# Shaping a minibinder against an anti-sigma factor antagonist

A protein surface that mixes hydrocarbon with charge sets a binder two tasks. Nonpolar side chains need to be covered closely, while polar groups that lose their water need new partners. The site considered here, on an anti-sigma factor antagonist from Pseudomonadota, is such a surface: its helices and a neighboring loop carry leucines, valines and alanines among serines and charged residues.

The target sequence: MNVKLTFKREDRDNQAVLLRVKGDVTIHTSPRLREELKPLFSASMKEVHVALDDVGFMDSSGIATLVEGLQWARMTGGHFVLSGLSENVRDVFELAKLDTVFDIEDSTA

The starting minibinder, 75 residues long: QNKEELEELFFELLNNPDAFVDFAFEIARSYKSKELRILALKIYFEVGEAADNPELREEYRSRFEKRLKEIENEQ

Predicted starting complex, target first:
């Protein structure tokens, strides 16, 4: 049985969008993340923010999908921001030194 | 500041499979645990697989599989 990954998109003023992600991002679910993420990058979009507060686990496929997101942002000239990384997800980012590449914000309490 | 420079370097490496694989392998080898070395390399492998250029994807796969076997064959 595949674990469902769910999303909530919140459009913002100033050509920004927030995508809230809930669940585990794995090789089985990361295609869904890619499907939701790719359309957010357009020439008019200035910021794409992915909130990961409810993501408890992410494997290498999830990380690669987020790097794709950063590539799309670079191609459109937009800003790509991540927030709410759990301890487990942050550990995976740091293992590959990707914490130095992404703009990562902490969750507010 | 330095984050923009690191981002630029990272994506320059992605467009050069030999350089990217060497970079990834160097990072992976910095870890004492064989399991961590393998995991780090697999993260970079998946990044290369996700590249938008299909021609580079096969080059990434071939090079990463070779490096992964090298780590797996270590003591």
């Amino acid at each position: 049985m595949n674990v469902k990954l769910t999303f909530k998109r919140e459009d913002r003023d100033n050509q920004a969008v927030l995508l809230r992600v809930k669940g585990d991002v794995t090789i089985h679910t990361s295609p869904r993340l890619r499907e939701e993420l790719k359309p957010l990058f357009s020439a008019s979009m200035k910021e794409v923010h992915v909130a990961l507060d409810d993501v408890g686990f992410m494997d290498s496929s999830g990380i690669a999908t987020l790097v794709e997101g950063l590539q799309w942002a670079r191609m459109t000239g937009g800003h790509f921001v991540l927030s709410g990384l759990s301890e487990n997800v942050r550990d995976v980012f740091e293992l590959a030194k990707l914490d130095t590449v992404f703009d990562i914000e902490d969750s507010t309490a | 500041q330095n984050k923009e420079e690191l981002e630029e370097l990272f994506f320059e490496l992605l467009n050069n499979p030999d350089a990217f694989v060497d970079f990834a392998f160097e990072i992976a080898r910095s870890y004492k645990s064989k399991e961590l070395r393998i995991l780090a390399l697999k993260i970079y492998f998946e990044v290369g697989e996700a590249a938008d250029n299909p021609e580079l994807r096969e080059e990434y796969r071939s090079r990463f599989e070779k490096r992964l076997k090298e780590i797996e064959n270590e003591q």

All structures and changes in binding described here come from computation, and none has been measured. Each step applies mutations to the parent, the best binder design so far. The first parent is the starting sequence, for which modelling finds no reliable placement on the target.

## Step 1: F11->Q/Y31->W/L36->I

The binder's F11 lies in helix 1, Y31 in a loop and L36 in helix 3. With the parent's position unsettled, none has assignable contacts. The variant is expected to be a weaker binder and is dropped. Its placement is just as uncertain, so no structural explanation is available.

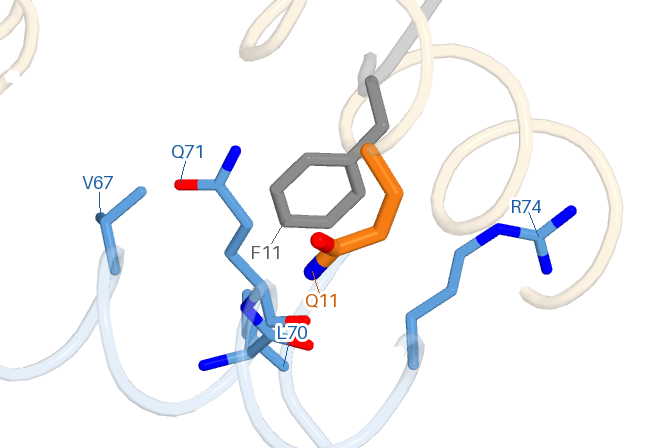
F11->Q near the target's V67, L70, Q71 and R74, with the old side chain in gray, the new one in orange and target residues in blue. These views use one predicted model apiece and draw its polar contacts as dashes; only those that persist from model to model count as bonds in the text.

## Step 2: A50->R

The binder's A50, in helix 3, likewise has no known partner. Replacing its methyl group with a long, positively charged side chain is predicted to improve binding, and this design becomes the parent.

The complex now has a well-defined arrangement. R50 forms a salt bridge with the target's E68, donates a hydrogen bond to the backbone of S61, and lies against A64 and E68. Arginine can reach several acceptors at once, which probably helps fix the binder's orientation. Because this mutation comes alone, the gain can be assigned to it.

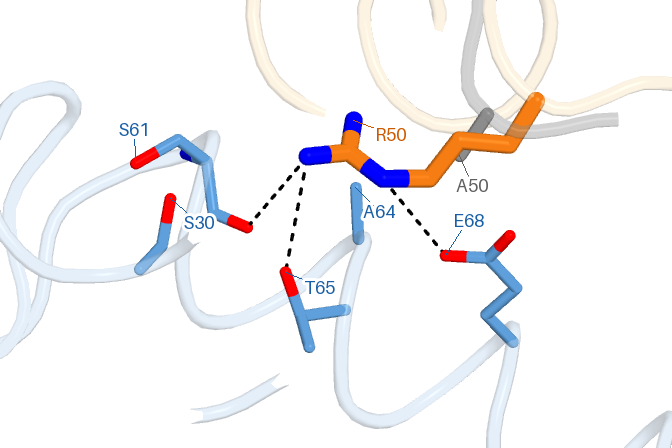
A50->R with the target's S30, S61, A64, T65 and E68.

## Step 3: F10->L/Y31->R/E72->K

In helix 1, the binder's F10 rests on the target's V67, L98 and V101. Y31 touches the target's L95 and hydrogen-bonds to its backbone, while E72, in helix 4, makes no lasting contact. Predicted binding is weaker, so the parent stays.

L10 keeps the same partners, but R31 lets go of L95 and K72 remains away from the target. Contacts shift elsewhere too: the binder's K3 gains a salt bridge with the target's D103, and I27 leaves the target's K97. The lost tyrosine interaction and the smaller side chain at 10 are both plausible causes.

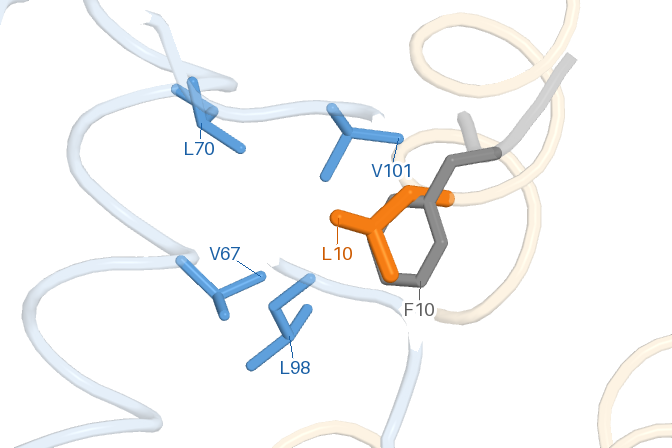
F10->L with the target's V67, L70, L98 and V101.

## Step 4: Y31->H/L39->F

Both the binder's Y31 and L39, in helix 3, touch the target's L95, with Y31 also bonding to its backbone. The pair of mutations is expected to leave affinity about the same and is not kept.

H31 preserves both interactions, suggesting that another polar ring can stand in for tyrosine. F39 extends to the target's D59 and V92, and the binder's E8 gains a salt bridge with the target's R74. Additional contacts evidently need not improve a prediction.

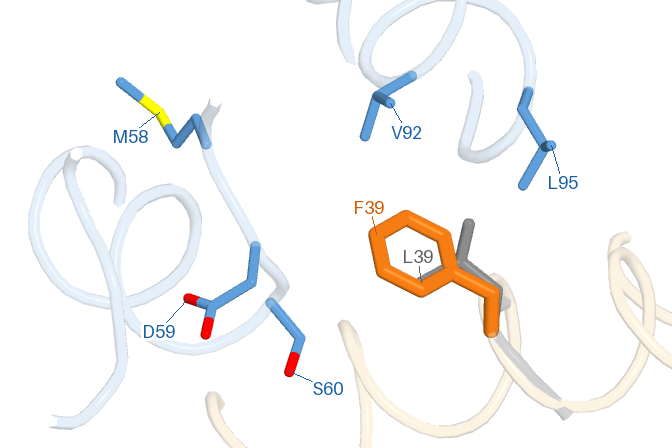
L39->F with the target's M58, D59, S60, V92 and L95.

## Step 5: E8->L/I27->E

The binder's E8, in helix 1, only grazes the target's R74, and I27, in helix 2, lies against the target's K97. These mutations are predicted to impair binding and are discarded.

The binder no longer settles into a reliable position. Glutamate beside lysine may look attractive, but isoleucine may be covering the lysine's hydrocarbon stem or supporting the binder's own fold. The effect of losing E8 cannot be separated out.

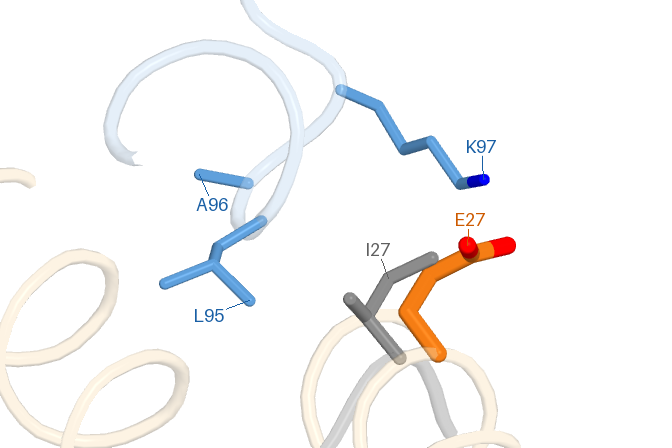
I27->E with the target's L95, A96 and K97.

## Step 6: L6->P/F11->L/V47->I

The binder's L6, in helix 1, touches the target's T100. F11 spans the target's V67, L70, Q71 and R74, and V47, in helix 3, meets A64 and V67. The combination is expected to enhance affinity, and all three mutations are carried forward.

P6 still touches T100, L11 gives up only V67, and I47 keeps the partners of valine. The binder's K3 loses a hydrogen bond to the backbone of the target's D99. A smaller residue at 11 and a larger one at 47 may share the space around V67 better, although no mutation is isolated here.

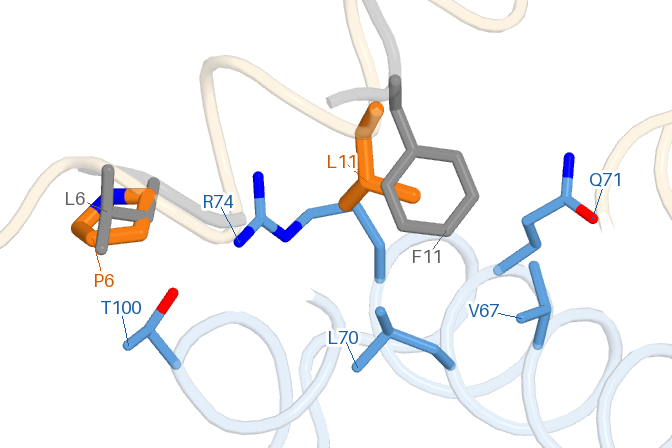
F11->L and L6->P with the target's V67, L70, Q71, R74 and T100.

## Step 7: F25->Y/A40->V/K42->E

The binder's F25, in helix 2, has no stable target contact. In helix 3, A40 just brushes the target's L95, and K42 just brushes S60. The resulting design is expected to be a stronger binder and takes over as parent.

V40 now sits firmly against L95, whereas E42 remains marginal and Y25 stays off the interface. Better coverage of the leucine is the most visible explanation, though changes in charge or within the binder could contribute.

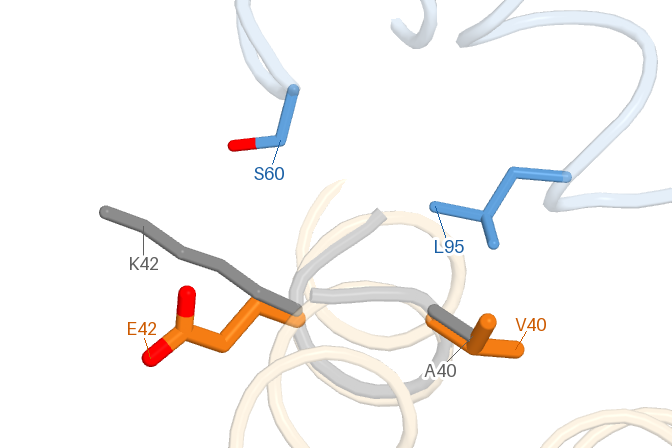
A40->V and K42->E with the target's S60 and L95.

## Step 8: L36->K/L68->F

The binder's L36 contacts the target's L95, while L68, in helix 4, has no steady partner on the target. Predicted binding is stronger with the two mutations, and both are retained.

K36 still lies against L95, as a lysine can through its methylene groups, and F68 makes no lasting contact. The contacts do not explain the gain.

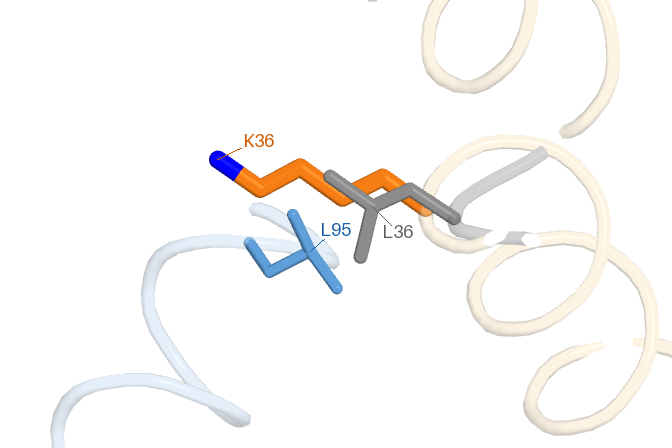
L36->K with the target's L95.

## Step 9: F10->V/E46->L

The binder's F10 covers the target's V67, L98 and V101, and E46, in helix 3, lies over S60, S61 and A64. Together the mutations are expected to reduce affinity, and the parent is unchanged.

V10 reaches only V101, L46 loses A64, and the binder's L11 slips off the target's L70. Valine is probably too short to span the hydrophobic patch, but placing leucine over the serines may also carry a cost.

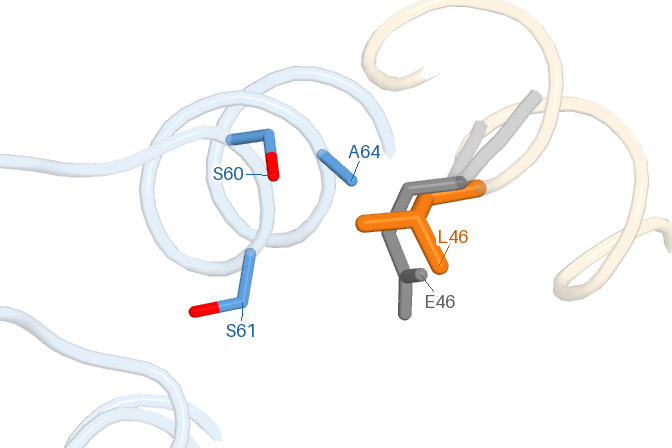
E46->L with the target's S60, S61 and A64.

## Step 10: I38->L/E46->A/E49->M

All three positions are in the binder's helix 3. E46 touches the target's S60, S61 and A64, while I38 and E49 make no persistent contact. This set is predicted to improve binding and defines the new parent.

A46 touches only S60, and the binder's E42 now rests against that serine and hydrogen-bonds to it. L38 and M49 stay clear of the target, and I27 loses a contact with the target's A96. A small residue at 46 may let the helix sit more comfortably. Removing two glutamates could also ease repulsion from nearby acidic groups.

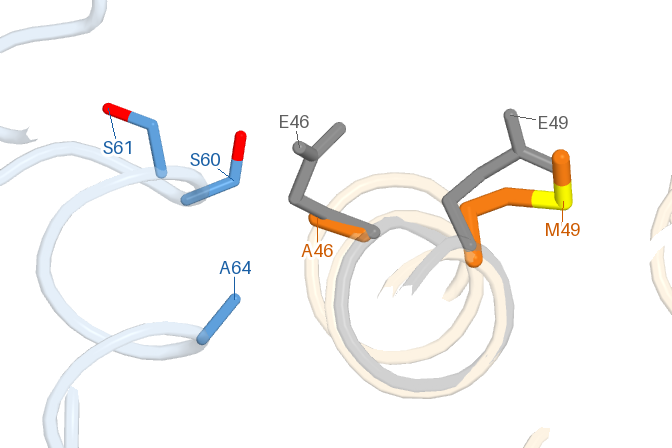
E46->A and E49->M with the target's S60, S61 and A64.

## Step 11: Y44->M

The binder's Y44, in helix 3, touches the target's A96 and hydrogen-bonds to its backbone. With methionine, predicted binding is essentially unchanged, and tyrosine is retained.

M44 keeps the contact but loses the hydrogen bond. That bond may add little net benefit, since its partners could otherwise bond to water.

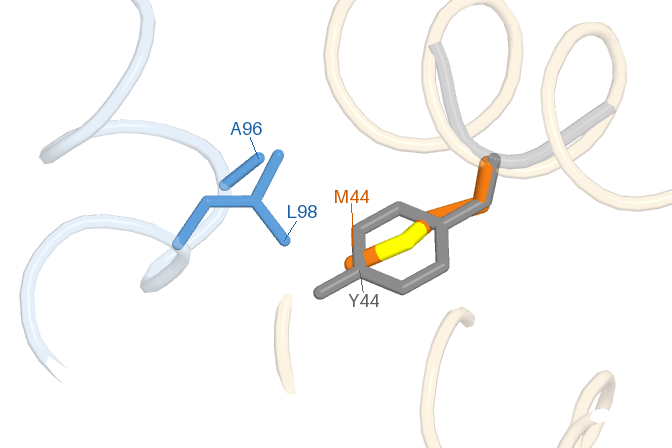
Y44->M with the target's A96 and L98.

## Step 12: Y31->L/I43->F/I47->S

The binder's Y31 bonds to the backbone of the target's L95. In helix 3, I43 meets the target's S60, I63 and A96, and I47 covers A64 and V67. The variant is expected to be a much weaker binder and is rejected.

L31 touches L95 without the hydrogen bond. F43 leaves A96 and reaches D59 and V92, while S47 loses A64. Nearby, the binder's L39 leaves L95, and I27 and V40 meet A96. A bulky ring may displace the helix while serine leaves a nonpolar patch poorly covered, but the three effects cannot be disentangled.

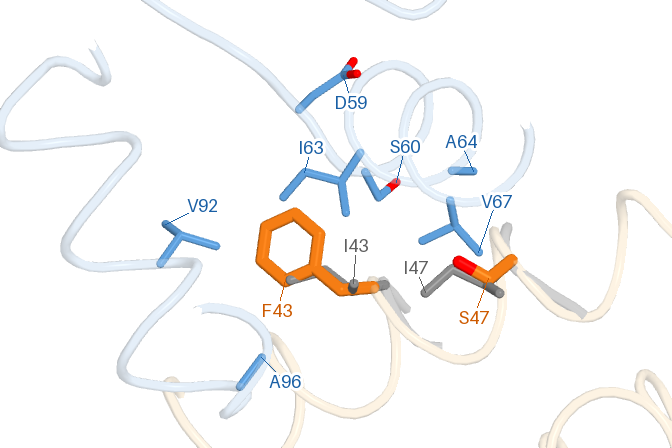
I43->F and I47->S with the target's D59, S60, I63, A64, V67, V92 and A96.

## Step 13: L39->G

The binder's L39 rests against the target's L95. Removing the side chain is expected to have little effect on affinity, and the parent keeps leucine.

G39 hardly reaches L95, and the binder's E42 loses its contact and hydrogen bond with the target's S60. Neither interaction appears essential. Together with the phenylalanine of step 4, this suggests that position 39 tolerates very different sizes.

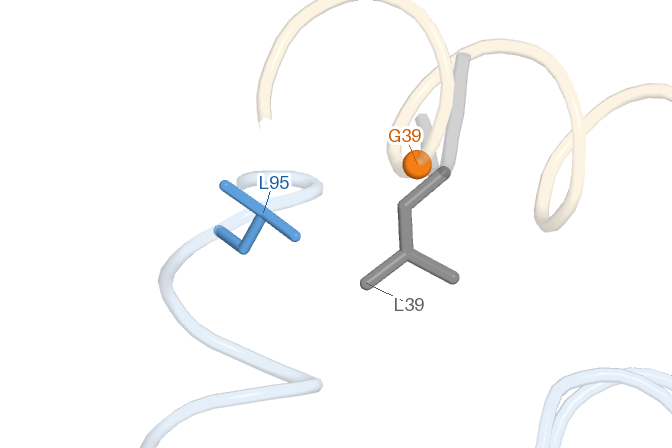
L39->G with the target's L95.

## Step 14: E26->R

The binder's E26, in helix 2, makes no steady contact with the target. Reversing its charge leaves predicted binding about where it was, and the mutation is not adopted. R26 also finds no partner, which probably explains the indifference.

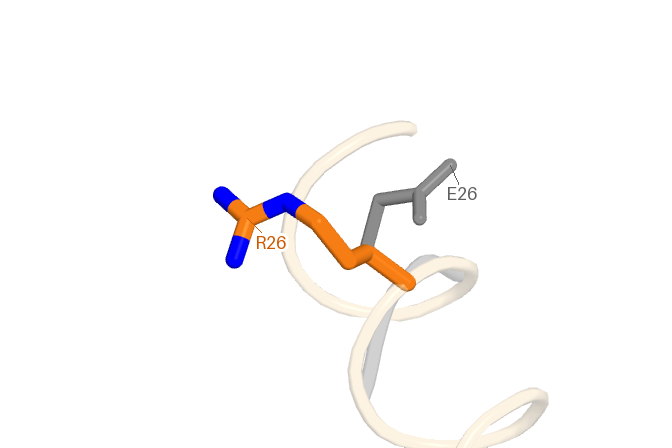
E26->R, with no target residue close enough to be drawn.

## Step 15: E7->R/N16->K/R67->K

The binder's E7, in helix 1, lies against the target's L70. Its N16, in a loop, and R67, in helix 4, are off the interface. The variant is expected to bind about as well as the parent, which stays in place.

R7 trades L70 for the target's V101, hydrogen-bonding to its backbone, and forms a salt bridge with D103. Neither new lysine engages the target. The polar gains may merely offset the lost contact and the cost of shedding water.

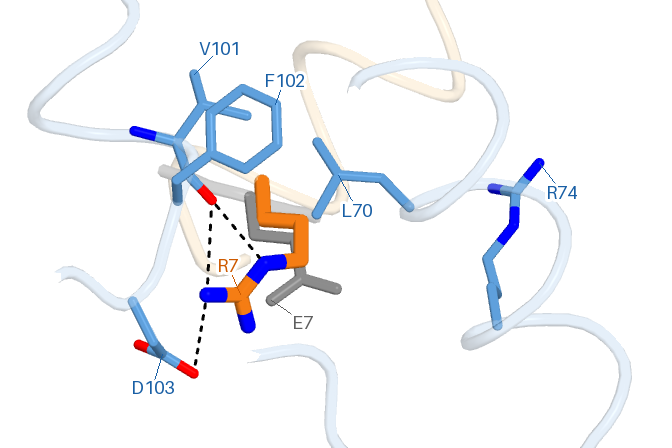
E7->R with the target's L70, R74, V101, F102 and D103.

## Step 16: L11->W/E42->Y/A46->V

The binder's L11 touches the target's L70 and R74. E42 and A46 both meet the target's S60, E42 with a hydrogen bond. These mutations are predicted to impair binding severely and are set aside.

W11 contacts Q71 and R74 but not L70, and the binder's L14 loses the target's Q71. Y42 and V46 still touch S60, without the hydrogen bond. Since that bond proved dispensable in the step 13 prediction, crowding by the larger side chains is the likelier cause.

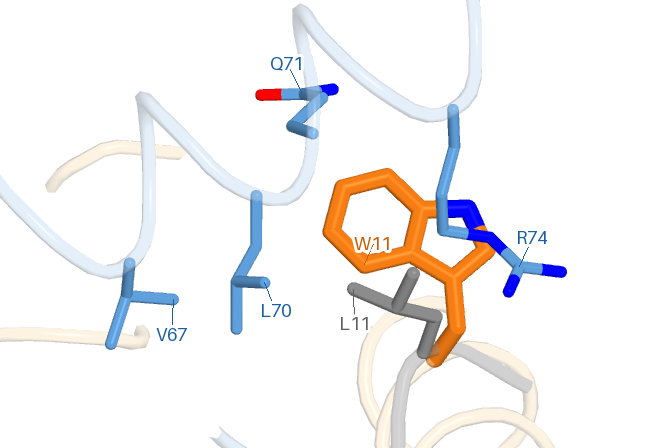
L11->W with the target's V67, L70, Q71 and R74.

## Step 17: E7->R

Here the binder's E7, which contacts the target's L70, is mutated alone. No appreciable change in affinity is predicted, so glutamate stays.

R7 again engages the target's V101 and D103, and the binder's K3 gains contact with T100 and a hydrogen bond to the backbone of D99. The neutral result of step 15 therefore probably did not conceal a benefit from arginine. Compare step 2: the predicted value of a salt bridge depends on its setting.

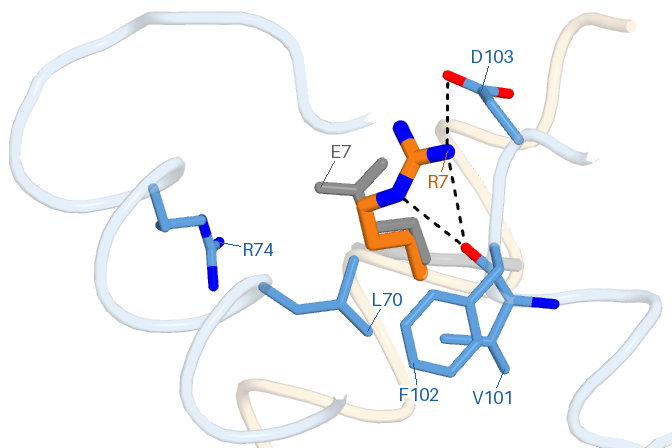
E7->R with the target's L70, R74, V101, F102 and D103.

## Step 18: F10->W/L14->A/R50->Y

The binder's F10 spans the target's V67, L98 and V101, and L14, in helix 1, touches Q71. R50 pairs with the target's E68, lies against A64, and hydrogen-bonds to T65 and the S61 backbone, despite the like charge of the target's R34 nearby. Predicted binding is far weaker, and the parent stands.

W10 keeps only V67, and A14 loses contact. Y50 still touches A64, T65 and E68 and bonds to T65, but lacks the salt bridge and backbone bond. Both the polar anchor and the helix 1 packing appear to suffer.

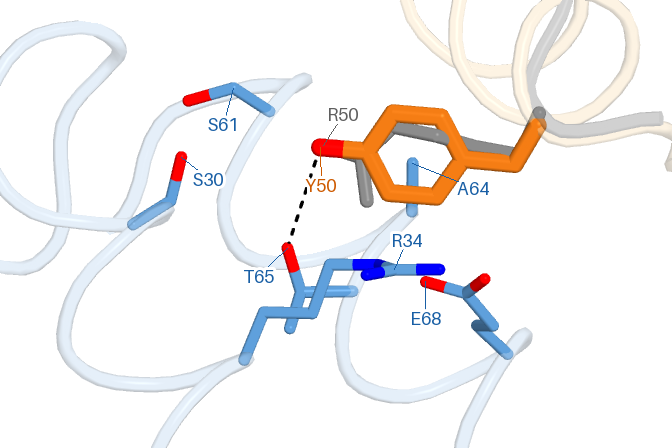
R50->Y with the target's S30, R34, S61, A64, T65 and E68.

## Step 19: L14->V/E42->M/R50->V

The binder's L14 meets the target's Q71, E42 bonds to S60, and R50 links S61, T65 and E68. This combination is expected to reduce affinity sharply and is not carried forward.

V14 and M42 only skim their partners. V50 touches A64 and E68 but makes no polar interactions. In light of step 2, losing arginine is probably a major cause, although both variants that remove it also shorten residue 14.

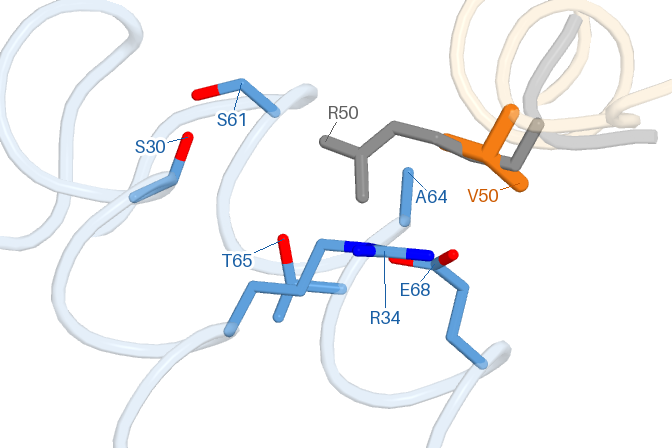
R50->V with the target's S30, R34, S61, A64, T65 and E68.

## The resulting design

The best design overall is the one from step 10, which accumulates the mutations of steps 2, 6, 7, 8 and 10. It is expected to be a far stronger binder than the start, and its interface is modelled with confidence.

Its sequence: QNKEEPEELFLELLNNPDAFVDFAYEIARSYKSKEKRLLVLEIYFAIGMRADNPELREEYRSRFEKRFKEIENEQ

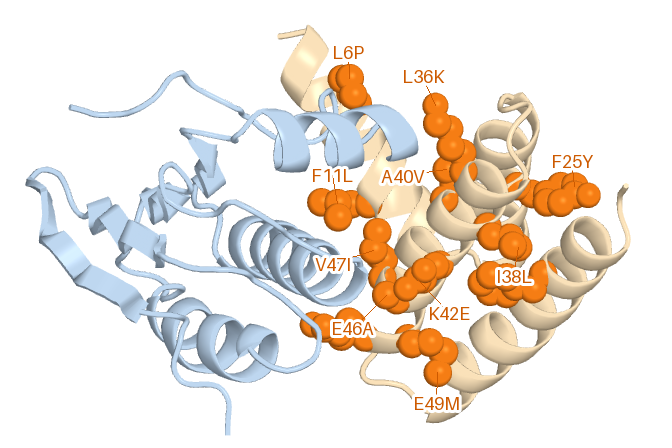
The whole final complex, with the target in pale blue, the binder in pale orange and the side chains that differ from the start as orange spheres.

## What this target wants from a binder

The predictions most clearly favor arginine at binder position 50, where it reaches the target's E68, T65 and S61 backbone. Beside this anchor they favor fitted hydrophobic side chains: binder I43 against the target's I63 and A96, I47 over A64 and V67, and F10 across V67, L98 and V101. Leucines at binder positions 11 and 14 continue the interface over the target's L70, R74 and Q71.

Around the target's L95, the favored design uses V40, the stem of K36 and a polar ring at 31 that bonds to the backbone, with I27 against the neighboring K97. Over the target's S60, it uses a small alanine at 46. Most of these preferences come from combined mutations and are less certain than the one for arginine.

Binder positions 7, 26, 39 and 44 tolerate the substitutions tried without a predicted gain. The predictions argue against replacing R50 or F10, shortening L14, charging position 27, putting serine at 47, or adding bulky rings at 11 and 43. They favor a secure polar anchor and side chains sized to their patches over simply adding contacts.